Biochemist: An aspartate on a helix of L-rhamnose mutarotase, from the Terrabacteria group, meets both chains of this antibody Fv.

The target sequence is: MTQRSAFVLRVRPECVDEYVEAHREVWPEMLEALKGAGIRNYTIFRAGSEMFGYFEADDLDAAERYLSQQEICTRWQDAMARLLEERVPDGGPPPLLEVFRLE

The starting binder is: VH: EVQLVQSGAEVKKPGESLKISCKGSGYDFTRGYIAWVRQMPGKGLEWMGMIRPSDSDIRYSPSFQGQVTISADKSITTAYLQWSSLKASDTAMYYCARGPSIWRPRLDYWGQGTLVTVSS VL: DIVMTQTPLSSPVTLGQPASISCRSSQSVSRVFFINELSWLQQRPGQPPRLLIYKVPARISGVPDRFSGSGAGTDFTLKISRVEAEDVGVYYCMQSVKTPYTFGGGTKVEIK

This is the structural model for those sequences.
């Protein structure tokens, strides 16, 4: 059935506008890769310099494996990494845990 | 162009101290990190640790914790690897390498290496 | 620590023939949004290592397209479609998912 995932990351304060602008027109090939992975309802919310992402898939592990093999995903993430706050825990931000869902 | 230029080869005796350097140029030295990698003669690569120069966040491999000191001086865009008391088993080639971001933690540019020879 | 196991240890190859190098990690090194990478490095005789491929399958600019990386999760492969004399050297995989970063034991590619 539908699996869900969420994340929080911080953008460098001086780069927030650039991060938002980049997401107004995400590269078409990147969008195709996300659709090909079966990602649905991918939404990013902003509070200040923090970005809260949410997305769904029928098989998150399969989606992760597919996307990790797409060169466009690497190029997109390289482009976005320049905008991100560097002071993070080893291995990146911890995953978010679901505590409530209304069906 | 991104360059990492290391200090020259060293011949030392056991018990002596040593500090070798890695000078970065052609990029913002305060972005990302500098890693140190050991290669013992005829052997593979060993990640020793890294430093993020912007805030001096240092992370050591457990195998090297307490054996060496990693540091950096942002004002001259230079990272350092230091021993307080060398052992013969420290004989190796030492590389510095740059990681462009903690979000892209690959080692994309490498120094030329510093050969350290420790013998009686 | 994440253990990286490379095979084969030595790969003698006839010029113009393909080579294939395998790397297996003790834990998954594939991630969607918080980039953790498997990299492939080349060390030619007497030279420092250089990065060939990062976050499988991305090639570094200037690396010939005869080099390709594939795989996901715990199993990864570097292929050289047609080995040339300049490809002689030792190849290492490296994970940068979690410190300490760790390398495979290396695969020596040589011309037979």
């Amino acid at each position: 059935m539908t699996q869900r995932s969420a994340f929080v990351l911080r953008v460098r304060p001086e780069c927030v506008d650039e991060y938002v602008e980049a997401h107004r027109e995400v590269w078409p090939e990147m969008l195709e890769a996300l659709k090909g992975a079966g990602i649905r309802n991918y939404t990013i919310f902003r509070a200040g310099s923090e970005m809260f992402g949410y997305f769904e898939a029928d098989d998150l592990d399969a989606a992760e494996r597919y996307l990790s093999q797409q060169e466009i995903c690497t190029r997109w993430q390289d482009a976005m990494a320049r905008l991100l706050e560097e002071r993070v825990p080893d291995g990146g931000p911890p995953p978010l845990l679901e505590v409530f869902r209304l069906e | 162009e991104v360059q990492l230029v290391q200090s020259g080869a060293e011949v030392k005796k056991p018990g002596e101290s040593l500090k070798i350097s890695c000078k970065g140029s052609g990029y913002d030295f305060t972005r990302g990190y500098i890693a140190w990698v050991r290669q013992m003669p005829g052997k593979g690569l060993e990640w020793m640790g890294m430093i993020r120069p912007s805030d001096s966040d240092i992370r050591y491999s457990p195998s090297f914790q307490g054996q060496v000191t990693i540091s950096a001086d942002k004002s001259i865009t230079t990272a350092y690897l230091q021993w307080s008391s060398l052992k013969a088993s420290d004989t190796a080639m030492y590389y510095c390498a740059r990681g462009p971001s903690i979000w892209r933690p690959r080692l994309d540019y490498w120094g030329q290496g510093t050969l350290v020879t420790v013998s009686s | 620590d994440i253990v990286m196991t490379q095979t084969p240890l030595s790969s003698p190859v006839t010029l113009g023939q393909p080579a294939s190098i395998s790397c297996r990690s003790s834990q998954s090194v594939s991630r969607v949004f918080f980039i953790n990478e498997l990299s492939w490095l080349q060390q030619r005789p007497g030279q420092p290592p250089r990065l060939l491929i990062y976050k499988v399958p991305a090639r570094i600019s200037g690396v010939p397209d005869r080099f390709s990386g594939s795989g996901a999760g715990t199993d990864f492969t570097l292929k050289i479609s047609r080995v040339e004399a300049e490809d002689v050297g030792v190849y290492y995989c490296m994970q940068s998912v979690k410190t300490p970063y760790t390398f495979g034991g290396g695969t020596k590619v040589e011309i037979k």

Structural biologist: That is Asp78. Numbering runs sequentially along each chain; H: and L: mark the binder's heavy and light chains, and unprefixed residues are the target's. All structures and outcomes here are predictions, with no measurements behind them. Each design is built on the best so far, called the reference.

Biochemist: How does L:Arg31→Gly + L:Val32→Asn change binding?

Structural biologist: In CDR-L1, L:Arg31 grazes Glu64 and Gly91, while L:Val32 has no steady partner. The pair sharply erodes predicted binding, and no reliable pose emerges. Such sparse contacts don't explain the loss, though glycine may loosen the loop.

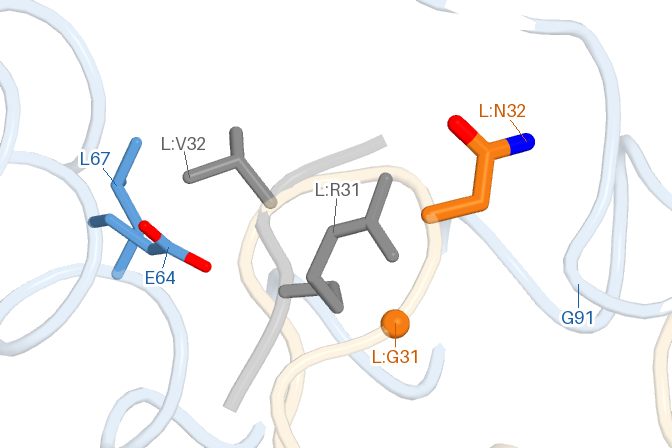
L:Arg31→Gly + L:Val32→Asn is laid onto the earlier pose near Glu64, Leu67 and Gly91, with old side chains gray, new ones orange and target residues blue. Here and below, any dashes link polar atoms that lie close in one sampled model; some don't hold up in repeat predictions, and the text doesn't count them.

Biochemist: Is H:Trp103→Arg + L:Lys55→His likely to hurt the interaction?

Structural biologist: H:Trp103 in CDR-H3 lies against Ala81, Leu84, Val88 and Pro93 and hydrogen-bonds to the Glu85 backbone. L:Lys55 in CDR-L2 hydrogen-bonds to Thr74 and Gln77. Yes, it is predicted to hurt badly, leaving no dependable pose. Arginine probably suits that hydrophobic patch poorly, but histidine may contribute.

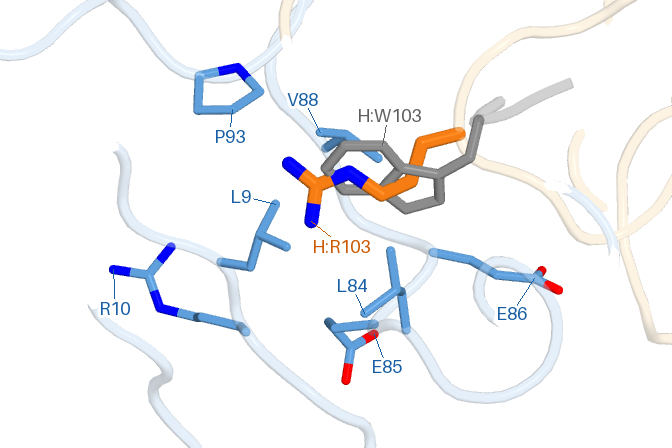
H:Trp103→Arg is shown with Leu9, Leu84, Glu85, Val88 and Pro93.

Biochemist: Is H:Arg104→Gln + L:Phe33→Leu a better binder than the reference?

Structural biologist: H:Arg104 rests on Asp78 and Ala81, and L:Phe33 on Phe7 and Tyr42. Yes, it is the better binder in the predictions and becomes the reference. Glutamine keeps Ala81 and hydrogen-bonds to Asp78, while leucine meets Tyr42 and Phe55. Elsewhere, H:Arg31 gains a salt bridge to Glu86. Either the amide's bond or the smaller leucine's fit could be responsible.

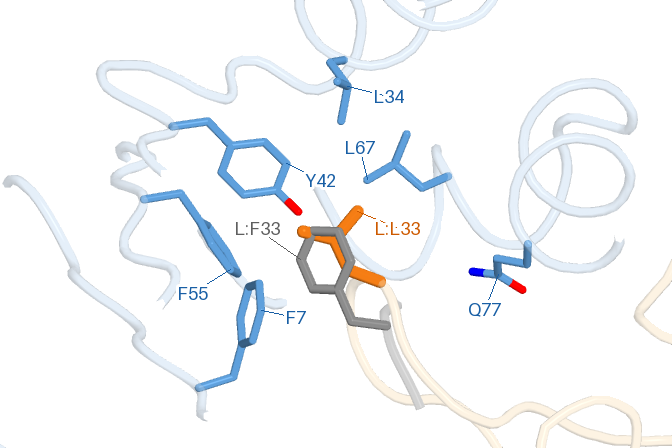
L:Phe33→Leu is shown with Phe7, Tyr42 and Phe55.

Biochemist: Does H:Pro105→Gly + L:Pro57→Ala bind better or worse?

Structural biologist: H:Pro105 makes no lasting contact, and L:Pro57 in CDR-L2 touches Gln69 and Glu71. Better; predicted binding improves, and both substitutions carry forward. Glycine also lacks a partner, and alanine only brushes Ser68 and Gln69. However, L:Val32 and L:Leu33 now reach Phe7, and L:Phe34 reaches Phe55, although the Glu86 salt bridge goes. Removing proline's backbone constraint may let the loops settle differently.

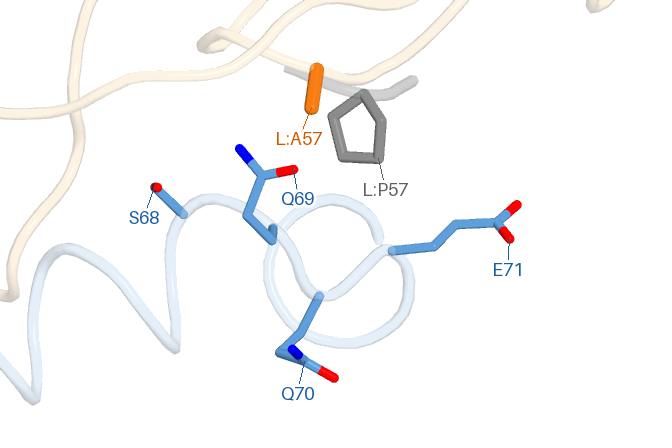
L:Pro57→Ala is shown with Ser68, Gln69 and Glu71.

Biochemist: What does H:Ser101→Ile + L:Thr99→His do to binding?

Structural biologist: H:Ser101 skims Ala81 and Glu86, while L:Thr99 in CDR-L3 hydrogen-bonds to Asp90 through both backbone and side chain. Modelled binding erodes severely, with no trustworthy pose. Histidine may fail to replace threonine's hydroxyl, or isoleucine may crowd CDR-H3.

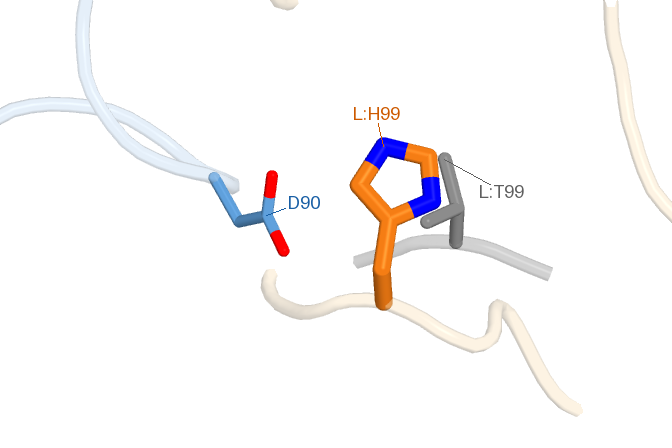
L:Thr99→His is shown beside Asp90.

Biochemist: Would H:Gln104→Tyr + L:Lys98→Thr harm the interaction?

Structural biologist: H:Gln104 hydrogen-bonds to Asp78 and touches Ala81, and L:Lys98 leans on Gly91. Yes, the expected harm is large, and the binder cannot be placed confidently. Tyrosine may be too bulky against the helix, though shortening L:Lys98 could also matter.

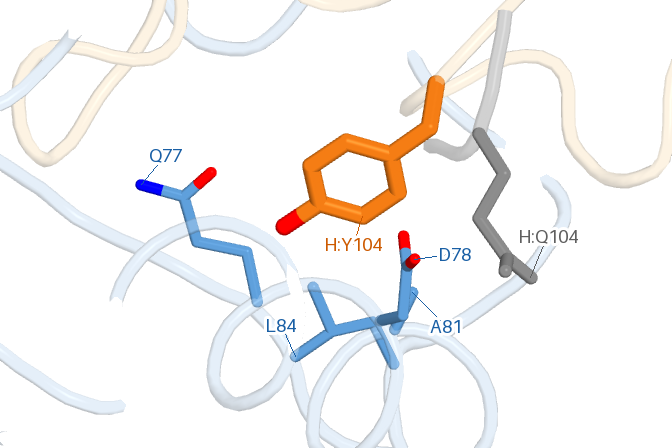
H:Gln104→Tyr is shown with Gln77, Asp78, Ala81 and Leu84.

Biochemist: Is the H:Ser101→Asn + L:Ile35→Ser version better than the reference?

Structural biologist: H:Ser101 still only skims Ala81 and Glu86, and L:Ile35 sits against Gln77. No, it is predicted to be a far poorer binder, without a convincing pose. Serine probably gives up isoleucine's packing, but H:Ser101 may also have little room to grow.

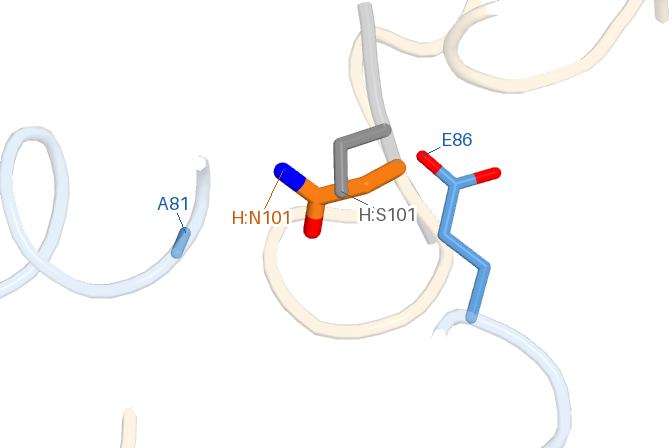
H:Ser101→Asn is shown with Ala81 and Glu86.

Biochemist: Is binding better or worse with H:Arg31→Pro + L:Leu33→Asp?

Structural biologist: H:Arg31 in CDR-H1 hydrogen-bonds to the Arg82 backbone but sits near the similarly charged Arg12. L:Leu33 touches Phe7. Neither; computed binding is about the same, so the reference stays. Proline has no steady contact, aspartate just grazes Gln77, and L:Val32 gains Pro95. Relief of charge repulsion might offset lost packing, or neither position may contribute much.

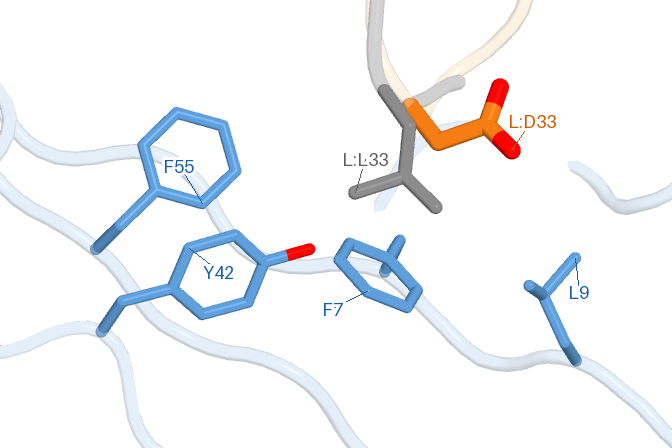
L:Leu33→Asp is shown with Phe7, Leu9, Tyr42 and Phe55.

Biochemist: How does L:Val32→Tyr + L:Ala58→Ser affect binding?

Structural biologist: L:Val32 contacts Phe7, and L:Ala58 in CDR-L2 contacts Thr74. The pair boosts predicted binding and becomes the reference. Tyrosine spans Phe7, Leu9 and Leu84, while serine stays against Thr74 and adds a hydrogen bond to it. Wider hydrophobic coverage and the new bond plausibly both help, but their shares cannot be separated.

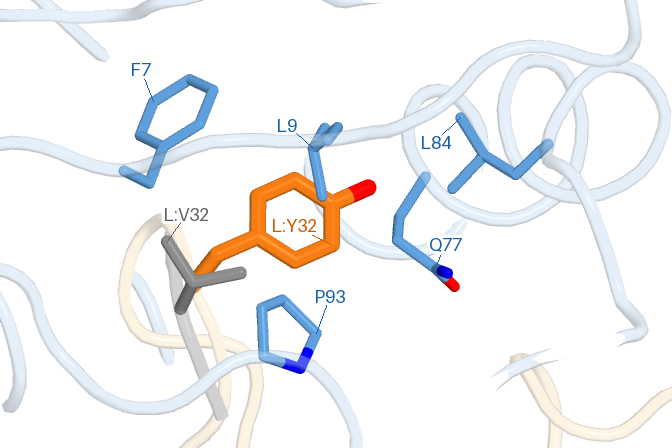
L:Val32→Tyr is shown with Phe7, Leu9 and Leu84.

Biochemist: Is H:Trp103→Pro + L:Phe34→Tyr likely to weaken the interaction?

Structural biologist: H:Trp103 covers Leu9, Ala81, Leu84 and Val88 and bonds to the Glu85 backbone. L:Phe34 nestles among Phe55, Leu60, Ala63 and Glu64. Yes, it is predicted to weaken it. Proline keeps only Val88, tyrosine merely brushes Glu64, and H:Gln104 loses Asp78. Proline probably cannot fill the indole's space, and a hydroxyl may be unwelcome in the largely nonpolar pocket around L:Phe34.

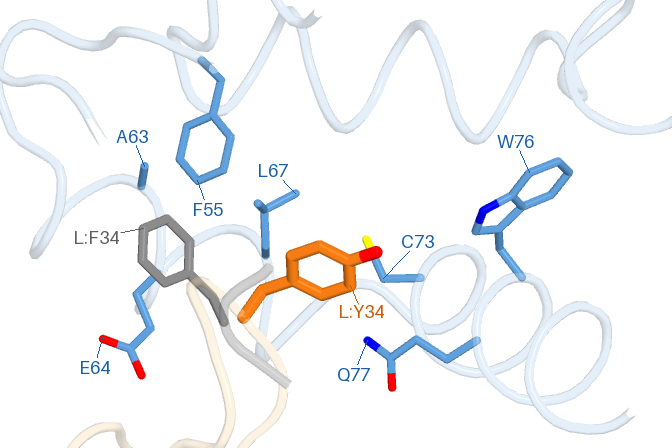
L:Phe34→Tyr is shown with Phe55, Ala63, Glu64 and Leu67.

Biochemist: Does L:Ala57→Pro + L:Val97→Leu make a better binder than the reference?

Structural biologist: L:Ala57 rests on Gln69, and L:Val97 in CDR-L3 scarcely reaches Gly91. No, it is modelled as a much poorer binder. Both new residues keep those contacts, so the local picture doesn't explain it. Farther off, L:Tyr32 loses Leu84, and L:Leu33 trades Tyr42 and Phe55 for Phe7, suggesting an indirect disturbance of CDR-L1.

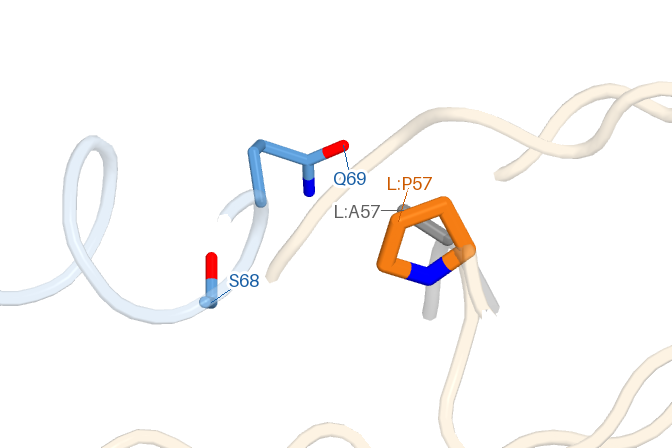
L:Ala57→Pro is shown with Ser68 and Gln69.

Biochemist: Does H:Arg52→Gly + L:Phe34→Ile bind better or worse?

Structural biologist: H:Arg52 in CDR-H2 hydrogen-bonds to the Glu86 backbone, and L:Phe34 occupies its pocket by Phe55. Worse; predicted binding drops steeply. Glycine holds nothing, isoleucine only grazes Gln77, and L:Lys55 loses a salt bridge to Asp78. The shorter, branched isoleucine probably cannot reach where the ring does, and the missing arginine may add to the cost.

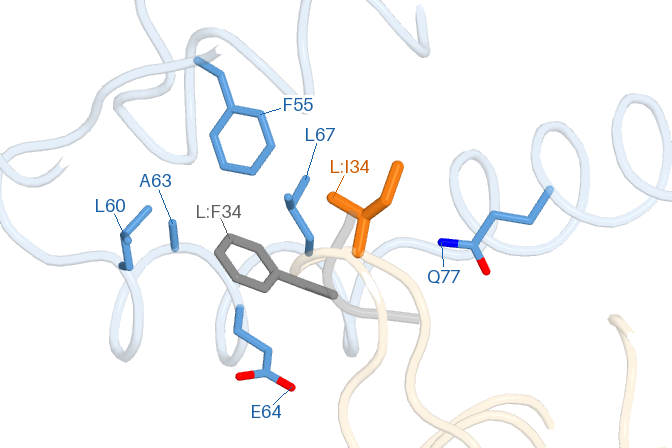
L:Phe34→Ile is shown with Phe55, Leu60, Ala63, Glu64 and Gln77.

Biochemist: What is the effect of H:Ile58→Thr + L:Ala57→Pro?

Structural biologist: H:Ile58 in CDR-H2 has no regular partner, and L:Ala57 touches Gln69. Computed binding erodes greatly. Threonine remains unengaged and proline keeps Gln69, but CDR-L1 again loses packing, here against Leu84, Phe55 and Leu60. The recurring proline is the likelier cause, perhaps through backbone stiffness, although it is never changed alone.

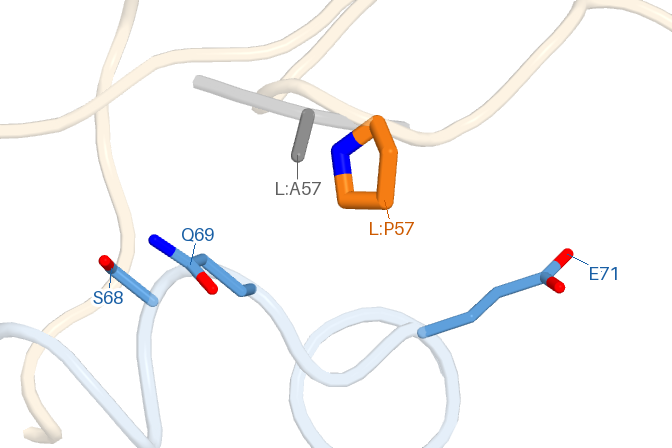
L:Ala57→Pro is shown with Ser68, Gln69 and Glu71.

Biochemist: Would L:Phe34→Arg + L:Lys98→Arg hurt the interaction?

Structural biologist: L:Phe34 contacts Phe55, Leu60, Ala63 and Glu64, and L:Lys98 contacts Gly91. Yes, the predicted damage is severe. The pose shifts, leaving L:Arg34 skimming Asp90, Gly91 and Gly92, and L:Arg98 brushing Asp90. L:Tyr32 also loses Leu9 and Leu84. The nonpolar pocket probably cannot accommodate a charged group.

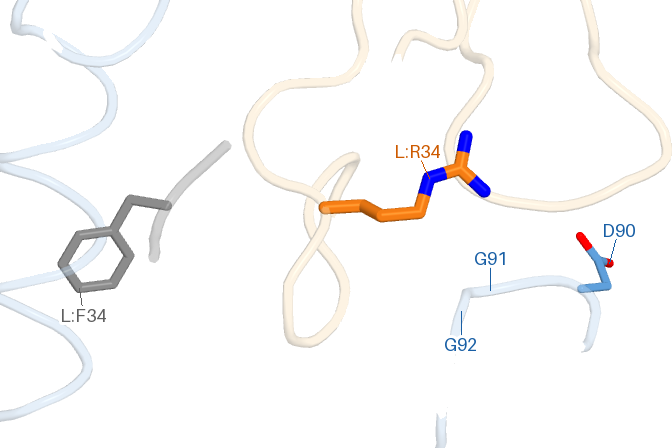
L:Phe34→Arg is shown with Asp90, Gly91 and Gly92, with the old binder laid onto the new pose.

Biochemist: Is H:Ile102→Asn + L:Leu33→Tyr a better binder than the reference?

Structural biologist: H:Ile102 lies against Glu86, and L:Leu33 against Tyr42 and Phe55. No, it is expected to bind far more poorly. Asparagine hardly reaches Glu86. Tyrosine contacts Phe7, Leu9 and Phe55, while L:Tyr32 loses Leu9. The neighbouring rings may compete for one surface, and losing isoleucine's packing could also count.

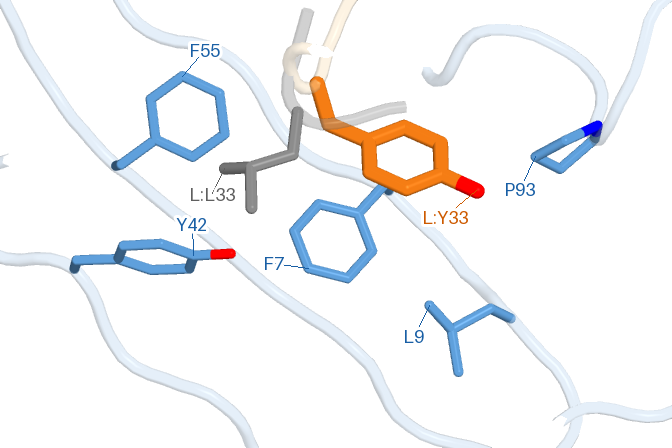
L:Leu33→Tyr is shown with Phe7, Leu9, Tyr42 and Phe55.

Biochemist: Which design is best overall?

Structural biologist: The one carrying H:Arg104→Gln + H:Pro105→Gly + L:Val32→Tyr + L:Phe33→Leu + L:Pro57→Ala + L:Ala58→Ser. It is predicted to bind far better than the start, with a confidently modelled interface.

Its sequence is: VH: EVQLVQSGAEVKKPGESLKISCKGSGYDFTRGYIAWVRQMPGKGLEWMGMIRPSDSDIRYSPSFQGQVTISADKSITTAYLQWSSLKASDTAMYYCARGPSIWQGRLDYWGQGTLVTVSS VL: DIVMTQTPLSSPVTLGQPASISCRSSQSVSRYLFINELSWLQQRPGQPPRLLIYKVASRISGVPDRFSGSGAGTDFTLKISRVEAEDVGVYYCMQSVKTPYTFGGGTKVEIK

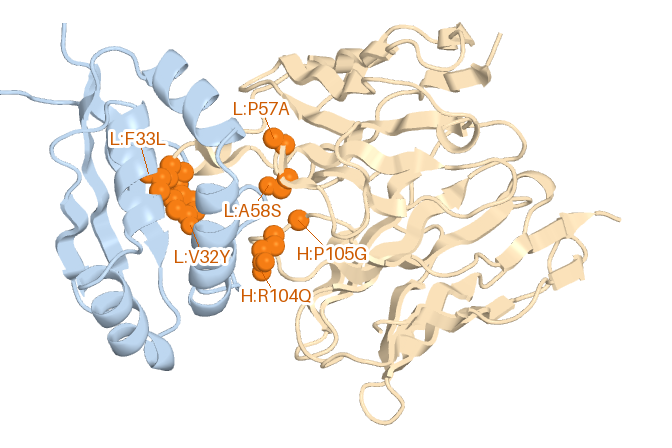
The whole final complex shows the target pale blue, the binder pale orange and side chains that differ from the start as orange spheres.

Biochemist: So what does this target want from a binder?

Structural biologist: The predictions favor aromatic rings on its hydrophobic surface: H:Trp103 against Leu9, Ala81, Leu84 and Val88, L:Tyr32 across Phe7, Leu9 and Leu84, and L:Phe34 beside Phe55, Leu60 and Ala63. Between the light-chain rings, a smaller residue such as L:Leu33 seems preferable to another aromatic.

Around that core, they favor well-placed polar partners. H:Gln104, H:Arg106 and L:Lys55 surround Asp78, the hydroxyls of L:Ser58 and L:Thr99 meet Thr74 and Asp90, and H:Arg52 reaches the Glu86 backbone. The best design also keeps the aliphatic packing of H:Ile102 and L:Ile35, and has small residues at H:Gly105 and L:Ala57.

They argue against replacing H:Trp103 or L:Phe34, especially with a charge, enlarging H:Ser101, putting a ring at H:Gln104, or restoring proline at L:Ala57. Because the substitutions come in pairs, each single-position preference remains an inference.